# Reading side-chain changes in a minibinder against Pseudomonas profilin

The surface in question on Pseudomonas profilin is a patch of β-sheet, together with the helices on either side and a short stretch of loop. The binder is a 64-residue miniprotein. Nothing here has been assayed: the structures and all effects on binding are a model's predictions.

Target: MNTWQSYVDLNLVGAGLEHAAILGYDGQVWACSAGFAPSLEEITVLHSLFDLPLSALRYGFILDRRKYFTLYVNAHGLLGRRGSRGCVCIKTPEELVIGVYNEELHGSKALKIVETFTDYLRILSF

Starting binder: MSKIFEFKDKKGNPFYLSVPSDISEDDLATIIDLASGKISADDGSERSAARELDKVIELIRELI

In silico complex, binder last:
């Protein structure tokens, strides 16, 4: 069993996210929930936006062919919204972690789920 | 139409919020929660950070 897939299924989707993915910086999908399929082009553009926060705010981003407009951005995190869905994207030194949430989960909780998980990953690096 | 706010976190790094004029109540609460965990004051004190957060909340509420 893929340990990364267990993280997606239990720590992310199991915590309340509709979809989740853990990606390497080369665009490799280490794990992804069923029915969520961001493309390499979408991931590459998203990764560049962490260095271009004003572009993220102005143009938003696309994942799994859905466009989000950005509500929050810093060097390590993006939060976007489209209709009843939102997307939290957190960059760690080695991974990009993505969580998609719907109207059943508040965005602040979705962010906390992904942040708690990325904090856990930092501990595991030791 | 959106209004963009720039703030500094507790480490002095910038973060940005975009607040559309038609922002939903849920999205507004999310932005306020994000800002509340990140905002610092110039002098670094928690009391001053709480005052800066209150100003941000007040400004955002004036947009809606």
């Amino acid at each position: 069993m893929n340990t990364w897939q267990s993280y997606v299924d239990l720590n992310l989707v199991g915590a309340g996210l509709e979809h989740a993915a853990i990606l390497g910086y080369d665009g490799q999908v280490w794990a992804c929930s069923a029915g969520f399929a961001p493309s390499l082009e979408e991931i590459t553009v998203l990764h560049s936006l962490f260095d271009l926060p004003l572009s993220a705010l102005r143009y938003g981003f696309i994942l799994d062919r859905r466009k989000y407009f950005t509500l929050y951005v810093n060097a390590h995190g993006l939060l976007g919204r489209r209709g009843s869905r939102g997307c939290v994207c957190i960059k760690t030194p080695e991974e990009l972690v993505i969580g998609v949430y719907n109207e059943e989960l508040h965005g602040s909780k979705a962010l906390k789920i992904v942040e708690t998980f990325t904090d856990y990953l930092r501990i595991l690096s030791f | 139409m959106s209004k963009i706010f720039e703030f500094k976190d507790k480490k002095g790094n910038p973060f940005y919020l975009s607040v559309p004029s038609d922002i939903s109540e849920d999205d507004l609460a999310t932005i306020i929660d994000l800002a509340s965990g990140k905002i610092s004051a110039d002098d670094g004190s928690e009391r001053s950070a709480a005052r800066e957060l209150d100003k941000v909340i007040e400004l955002i509420r004036e947009l809606i």

Each mutant is built on, and compared with, the best design so far, called the incumbent.

## Mutant 1: L34I

Leu34 sits in the binder's first helix and has no assignable contacts, because the starting design cannot be placed reliably. The mutant is a far better predicted binder and becomes the incumbent. Ile34 rests against target Tyr72, Ser108 and Leu111, suggesting that its β-branched shape suits this junction of sheet and helix.

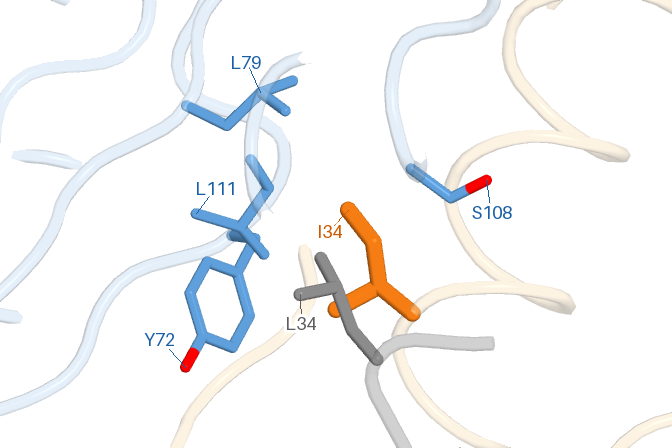
L34I, with the old side chain gray, the new one orange, and target Tyr72, Leu79, Ser108 and Leu111 blue. In every panel, a dashed line is a polar contact in that particular model; a bond that most other predictions lack is treated as absent in the text.

## Mutant 2: S18A and A29S

Ser18, on the binder's second strand, touches target Leu57 and pairs backbones with Leu71. Ala29, in the first helix, grazes target His106. The pair comes out ahead in the prediction and is kept. Ala18 preserves the strand contacts, while Ser29 hydrogen-bonds to His106. That bond may help, though neither change is tested alone.

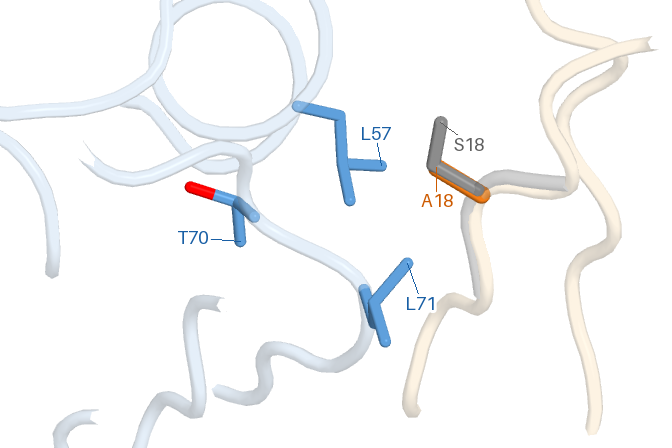
S18A beside target Leu57, Thr70 and Leu71.

## Mutant 3: Y16V, P20M and S29L

On the second strand, binder Tyr16 lies against target Pro53, Leu57 and Val73, pairing backbones with Val73, and Pro20 touches target Leu71. Ser29 supplies the bond to His106. These changes are predicted to weaken binding greatly, and no dependable pose remains. Losing the ring, the proline or the hydroxyl could each be responsible.

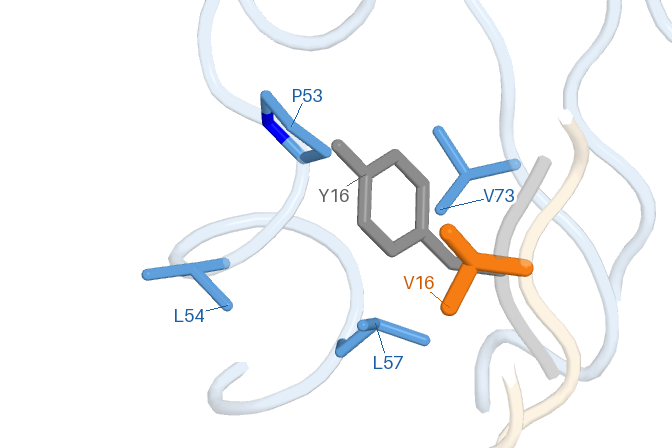
Y16V with target Pro53, Leu54, Leu57 and Val73.

## Mutant 4: Y16L and L17R

Tyr16 changes alongside its neighbour Leu17, which contacts target Tyr72. The mutant comes out far behind in the prediction, without a convincing placement. Leucine may cover less surface than the ring, and arginine brings charge to a hydrophobic contact.

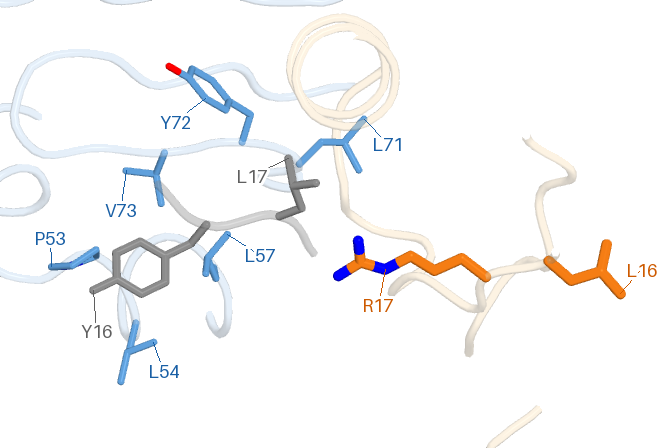
Y16L and L17R laid onto the earlier pose, near target Leu57, Tyr72 and Val73.

## Mutant 5: Y16N

Here only Tyr16 changes, putting a small amide by target Pro53, Leu57 and Val73. This is predicted to be very harmful, and the pose becomes uncertain. Asparagine could still pair through its backbone, so the likely loss is the ring's hydrophobic packing.

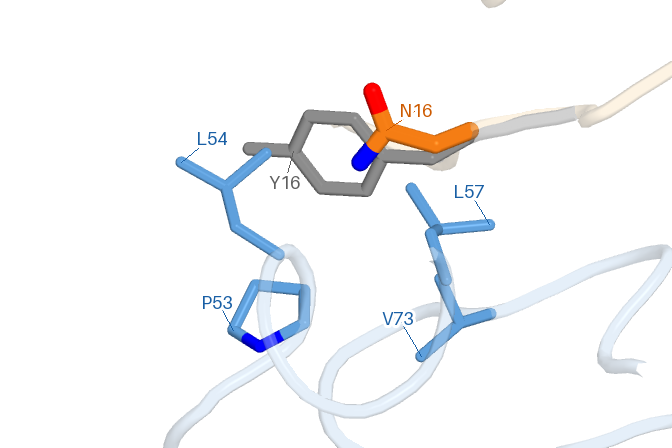
Y16N facing target Pro53, Leu54, Leu57 and Val73.

## Mutant 6: D27N

Asp27, in the binder's first helix, touches target Leu71 and forms a salt bridge with Arg81. Its neutral counterpart is a far poorer predicted binder, with no trustworthy pose. In this background, the charge pair apparently helps hold the helix on the target.

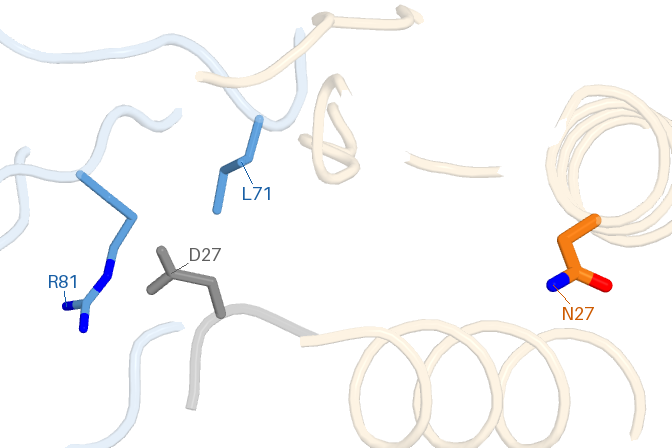
D27N laid onto the earlier pose, beside target Leu71 and Arg81.

## Mutant 7: F15L and L17R

Binder Phe15 and Leu17 both lean on target Tyr72 from the second strand. Replacing them is predicted to weaken binding sharply. The model cannot settle on a complex, plausibly because the nonpolar cover over Tyr72 is disrupted.

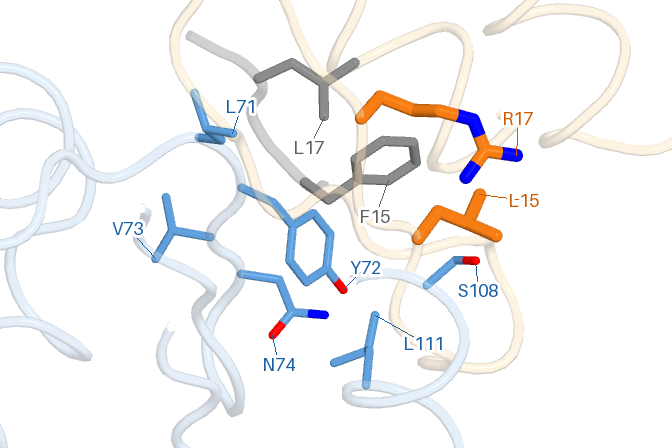
F15L and L17R laid onto the earlier pose, around target Tyr72 and Asn74.

## Mutant 8: T30Y and I34L

In the first helix, Thr30 fits against target Leu79 and Gly107, and Ile34 against Tyr72, Ser108 and Leu111. The prediction puts this mutant far behind, with no reliable docking. It restores the starting leucine, and tyrosine may also be too bulky beside Gly107.

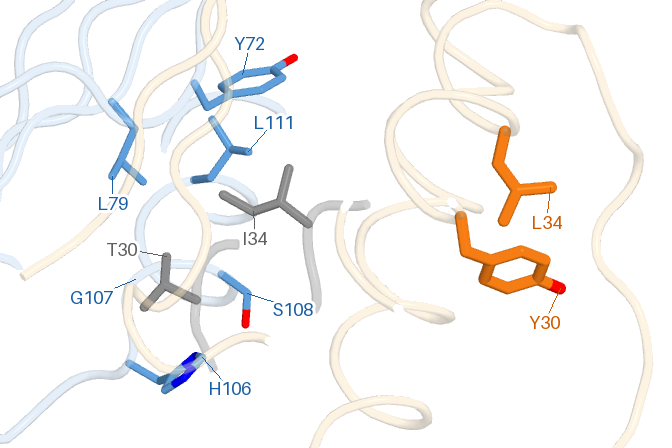
T30Y and I34L laid onto the earlier pose, near target Tyr72, Leu79, Gly107 and Leu111.

## Mutant 9: L17I, D26E and I34V

Binder Leu17 and Ile34 share target Tyr72, while Asp26 in the first helix brushes target Arg81 and His106. The result is a much poorer predicted binder whose position is unresolved. All three changes are conservative, which suggests that exact shape matters around Tyr72.

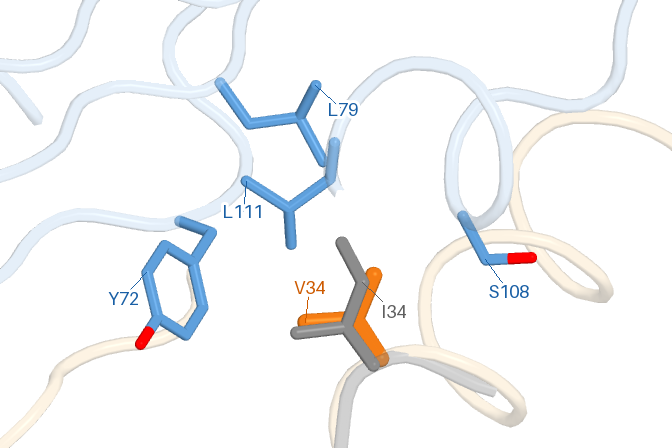
I34V among target Tyr72, Leu79, Ser108 and Leu111.

## Mutant 10: A18H and D27Y

Binder Ala18 touches target Leu57 and pairs with Leu71; Asp27 bridges to target Arg81. Together, the changes are predicted to be very harmful. No clear pose survives, perhaps because two rings crowd the area around Leu71 as the charge pair disappears.

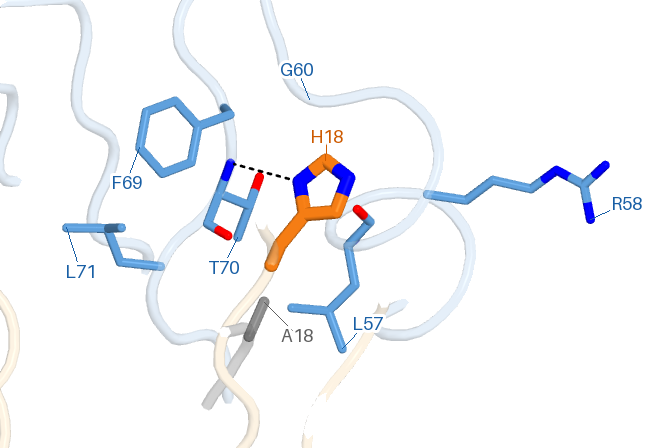
A18H near target Leu57, Phe69, Thr70 and Leu71.

## Mutant 11: F15S and D26N

Binder Phe15 rests on target Tyr72, and Asp26 skims target Arg81 and His106. This mutant comes out far behind in the prediction, although it still docks. Ser15 touches Tyr72 and hydrogen-bonds to it and target Asn74, while Asn26 only grazes Arg81. Binder Phe7 reaches Tyr72, and Ile34 trades target Ser108 for Leu79. The new hydrogen bonds probably cannot repay the lost aromatic packing.

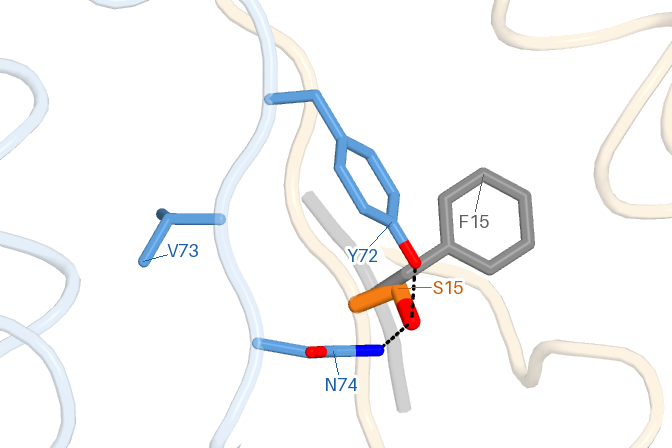
F15S beside target Tyr72, Val73 and Asn74.

## Mutant 12: D26E, I31V, G37M and L59E

Binder Asp26 lies at the fringe by Arg81 and His106, and Ile31 contacts target Leu71. Gly37, also in the first helix, and Leu59, in the second, have no lasting contacts. The set is predicted to strengthen binding and gives the new incumbent.

Glu26 and Val31 keep their predecessors' contacts, Met37 brushes target Ser108 and Glu115, and Glu59 stays off the interface. Binder Ala18, Ile34 and Lys38 lose packing against target Leu57, Ser108 and Tyr72, respectively. These contacts do not explain the gain.

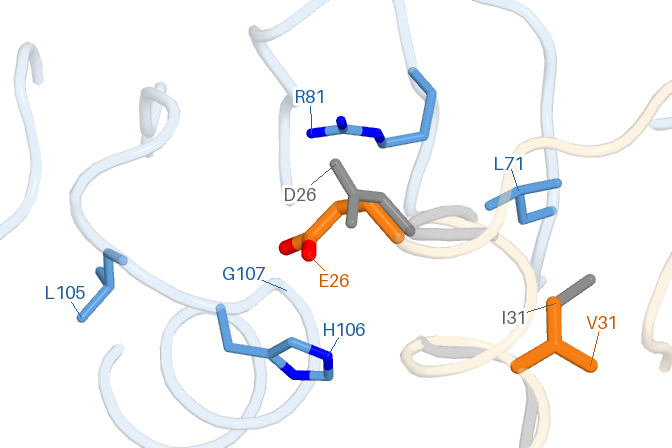
D26E and I31V with target Leu71, Arg81 and His106.

## Mutant 13: P14T, F15W, L17M and A18W

Along the binder's second strand, Pro14 grazes target Asn74, Phe15 and Leu17 cover Tyr72, and Ala18 pairs with Leu71. The mutant is a far poorer predicted binder. Yet Trp15 spreads over target Tyr72, Val73, Asn74 and Gly77, Thr14 skims Val73 and Asn74, and Met17 and Trp18 retain the old contacts. Binder Lys11 gains a salt bridge to target Asp119, though Pro20 leaves target Phe69. The contacts offer no clear cause; strain from the tryptophans is one possibility.

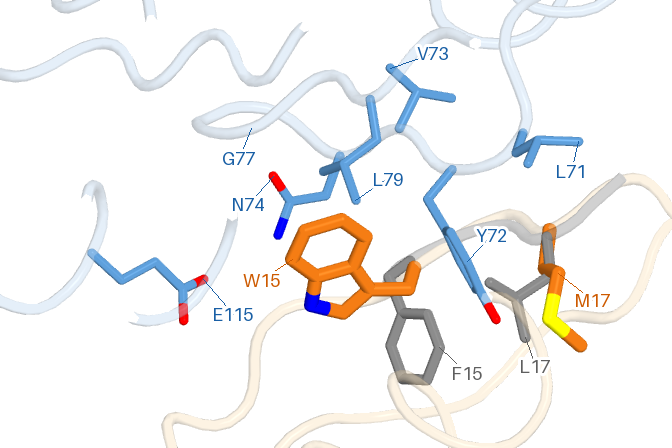
F15W and L17M near target Tyr72, Val73, Asn74 and Gly77.

## Mutant 14: F7L

Phe7, on the binder's first strand, has no persistent contact with the target. The change is predicted to be helpful and is carried forward. Leu7 has none either, so the benefit may lie within the binder's own fold.

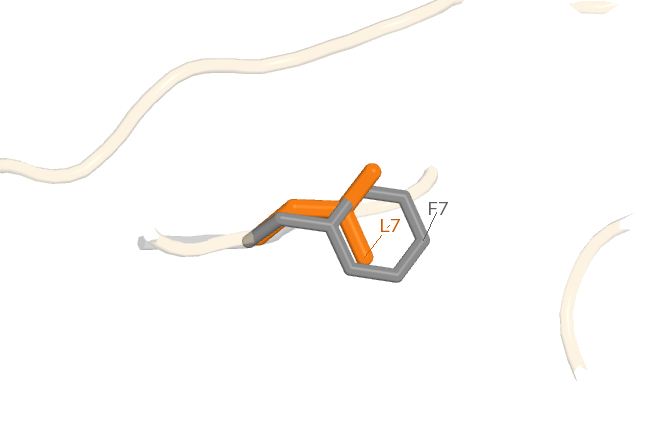
F7L, with no target residue close enough to draw.

## Mutant 15: M1S, D27N and A41G

Binder Met1 and Ala41 occupy loops off the interface, while Asp27 holds the salt bridge to target Arg81. The mutant comes out ahead in the prediction and takes over as incumbent. Asn27 still touches Leu71 and Arg81, now hydrogen-bonding to the latter. Given mutant 6, the need for charge seems to depend on background: the changes kept since then, or the two loop changes, may make it dispensable.

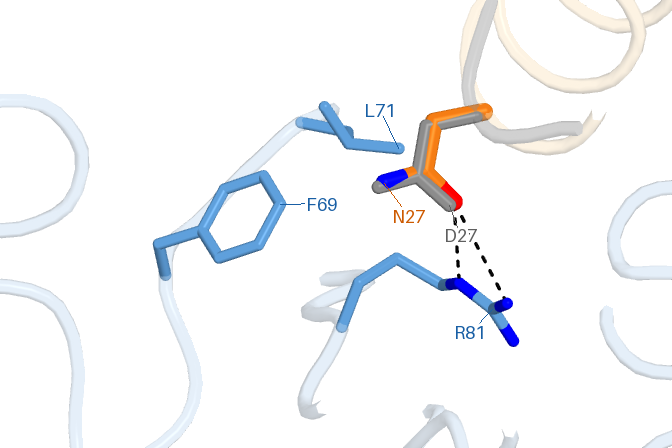
D27N beside target Phe69, Leu71 and Arg81.

## Mutant 16: S36K and D54A

Ser36 and Asp54, in the binder's first and second helices, make no regular target contact. Changing them is predicted to weaken binding. Neither replacement engages the target, but binder Asp33 loses its packing and hydrogen bond with target Ser108. Ile34 now touches Ser108 and Lys38 hydrogen-bonds to target Tyr72, suggesting an unfavorable shift of the helix.

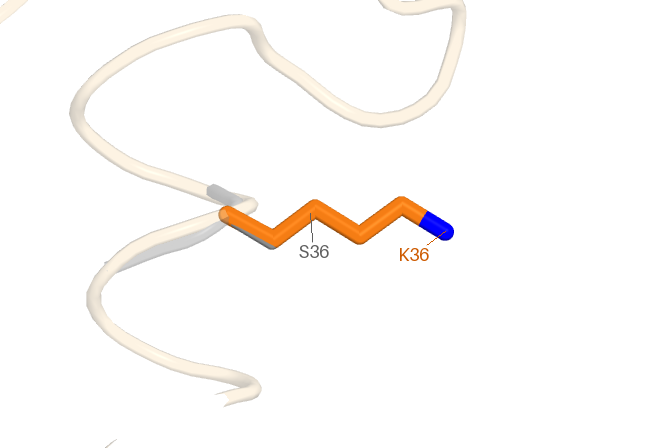
S36K, with no target residue within drawing range.

## Mutant 17: S36K and L53N

Ser36 now changes with Leu53, a second-helix residue that is also off the interface. This is a poorer predicted binder. The new side chains stay clear of the target, and the same shifts at Asp33, Ile34 and Lys38 recur. Binder Thr30 also leaves target Leu79, while Met37 meets target Leu111. The shared S36K is the natural suspect, but is never tested alone.

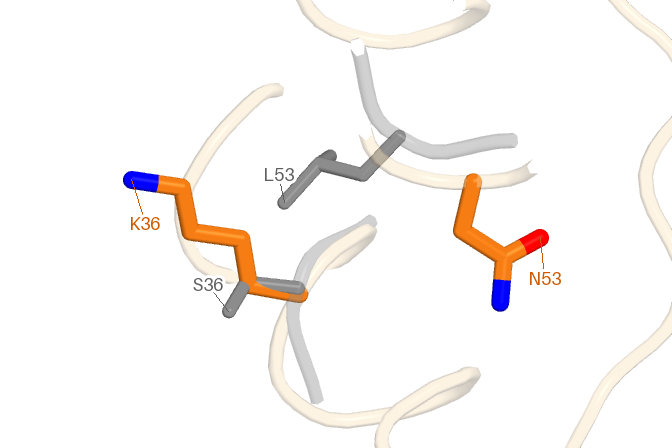
S36K and L53N, with no target residue near enough to show.

## Mutant 18: A18V, S29T, T30Q and V31R

Binder Ala18 and Val31 both meet target Leu71, Ser29 bonds to His106, and Thr30 sits against Leu79 and Gly107. The combination is predicted to be very harmful, leaving no credible pose. Arginine beside Leu71 and the longer glutamine by Gly107 are plausible causes.

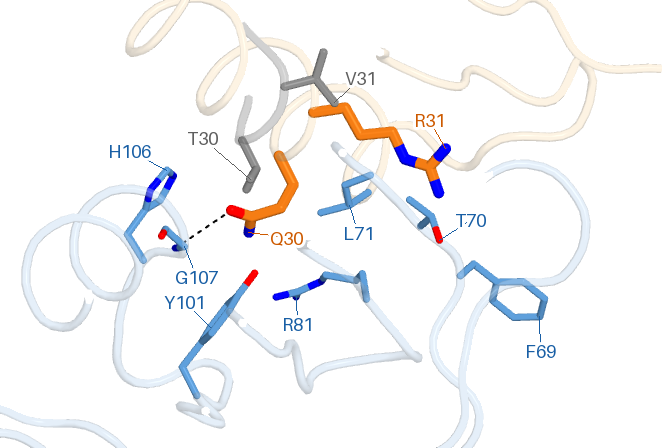
T30Q and V31R near target Leu71, Arg81, His106 and Gly107.

## The resulting design

The best design is mutant 15, a far better predicted binder than the start. It carries M1S, F7L, S18A, D26E, D27N, A29S, I31V, L34I, G37M, A41G and L59E.

Final binder: SSKIFELKDKKGNPFYLAVPSDISEENLSTVIDIASMKISGDDGSERSAARELDKVIEEIRELI

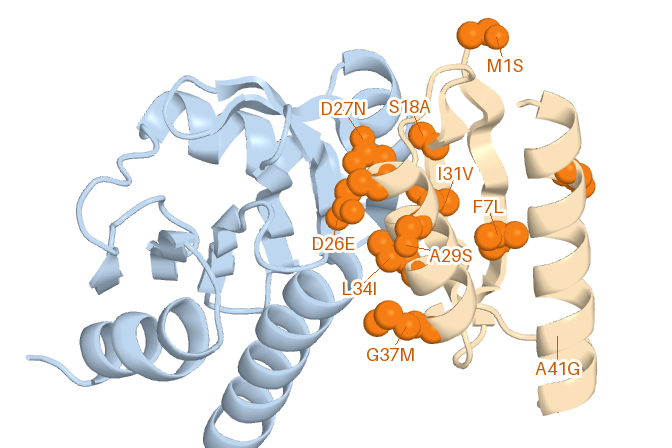
The final complex, with the target pale blue, the binder pale orange, and side chains that differ from the start as orange spheres.

## What this target wants

The predictions favor a binder strand that extends the target's sheet, with positions 16 and 18 pairing to target Val73 and Leu71. They prefer Tyr16 against target Pro53, Leu54 and Leu57, a small residue at 18, and hydrophobic Phe15 and Leu17 on target Tyr72.

On the binder helix, isoleucine at 34 is the clearest preference, contacting target Tyr72 and Leu111. Compact Thr30 and Val31 cover target Leu79 and Leu71. Polar partners line the modelled rim: binder Asn27, Ser29 and Asp33 hydrogen-bond to target Arg81, His106 and Ser108, respectively, and Lys38 forms a salt bridge with target Glu115.

The predictions argue against removing the ring at 16. Less directly, since these changes come in groups, they disfavor losing the ring at 15, arginine at 17 or 31, bulk at 18 or 30, and lysine at 36. Whether position 27 can give up its charge appears to depend on the rest of the binder.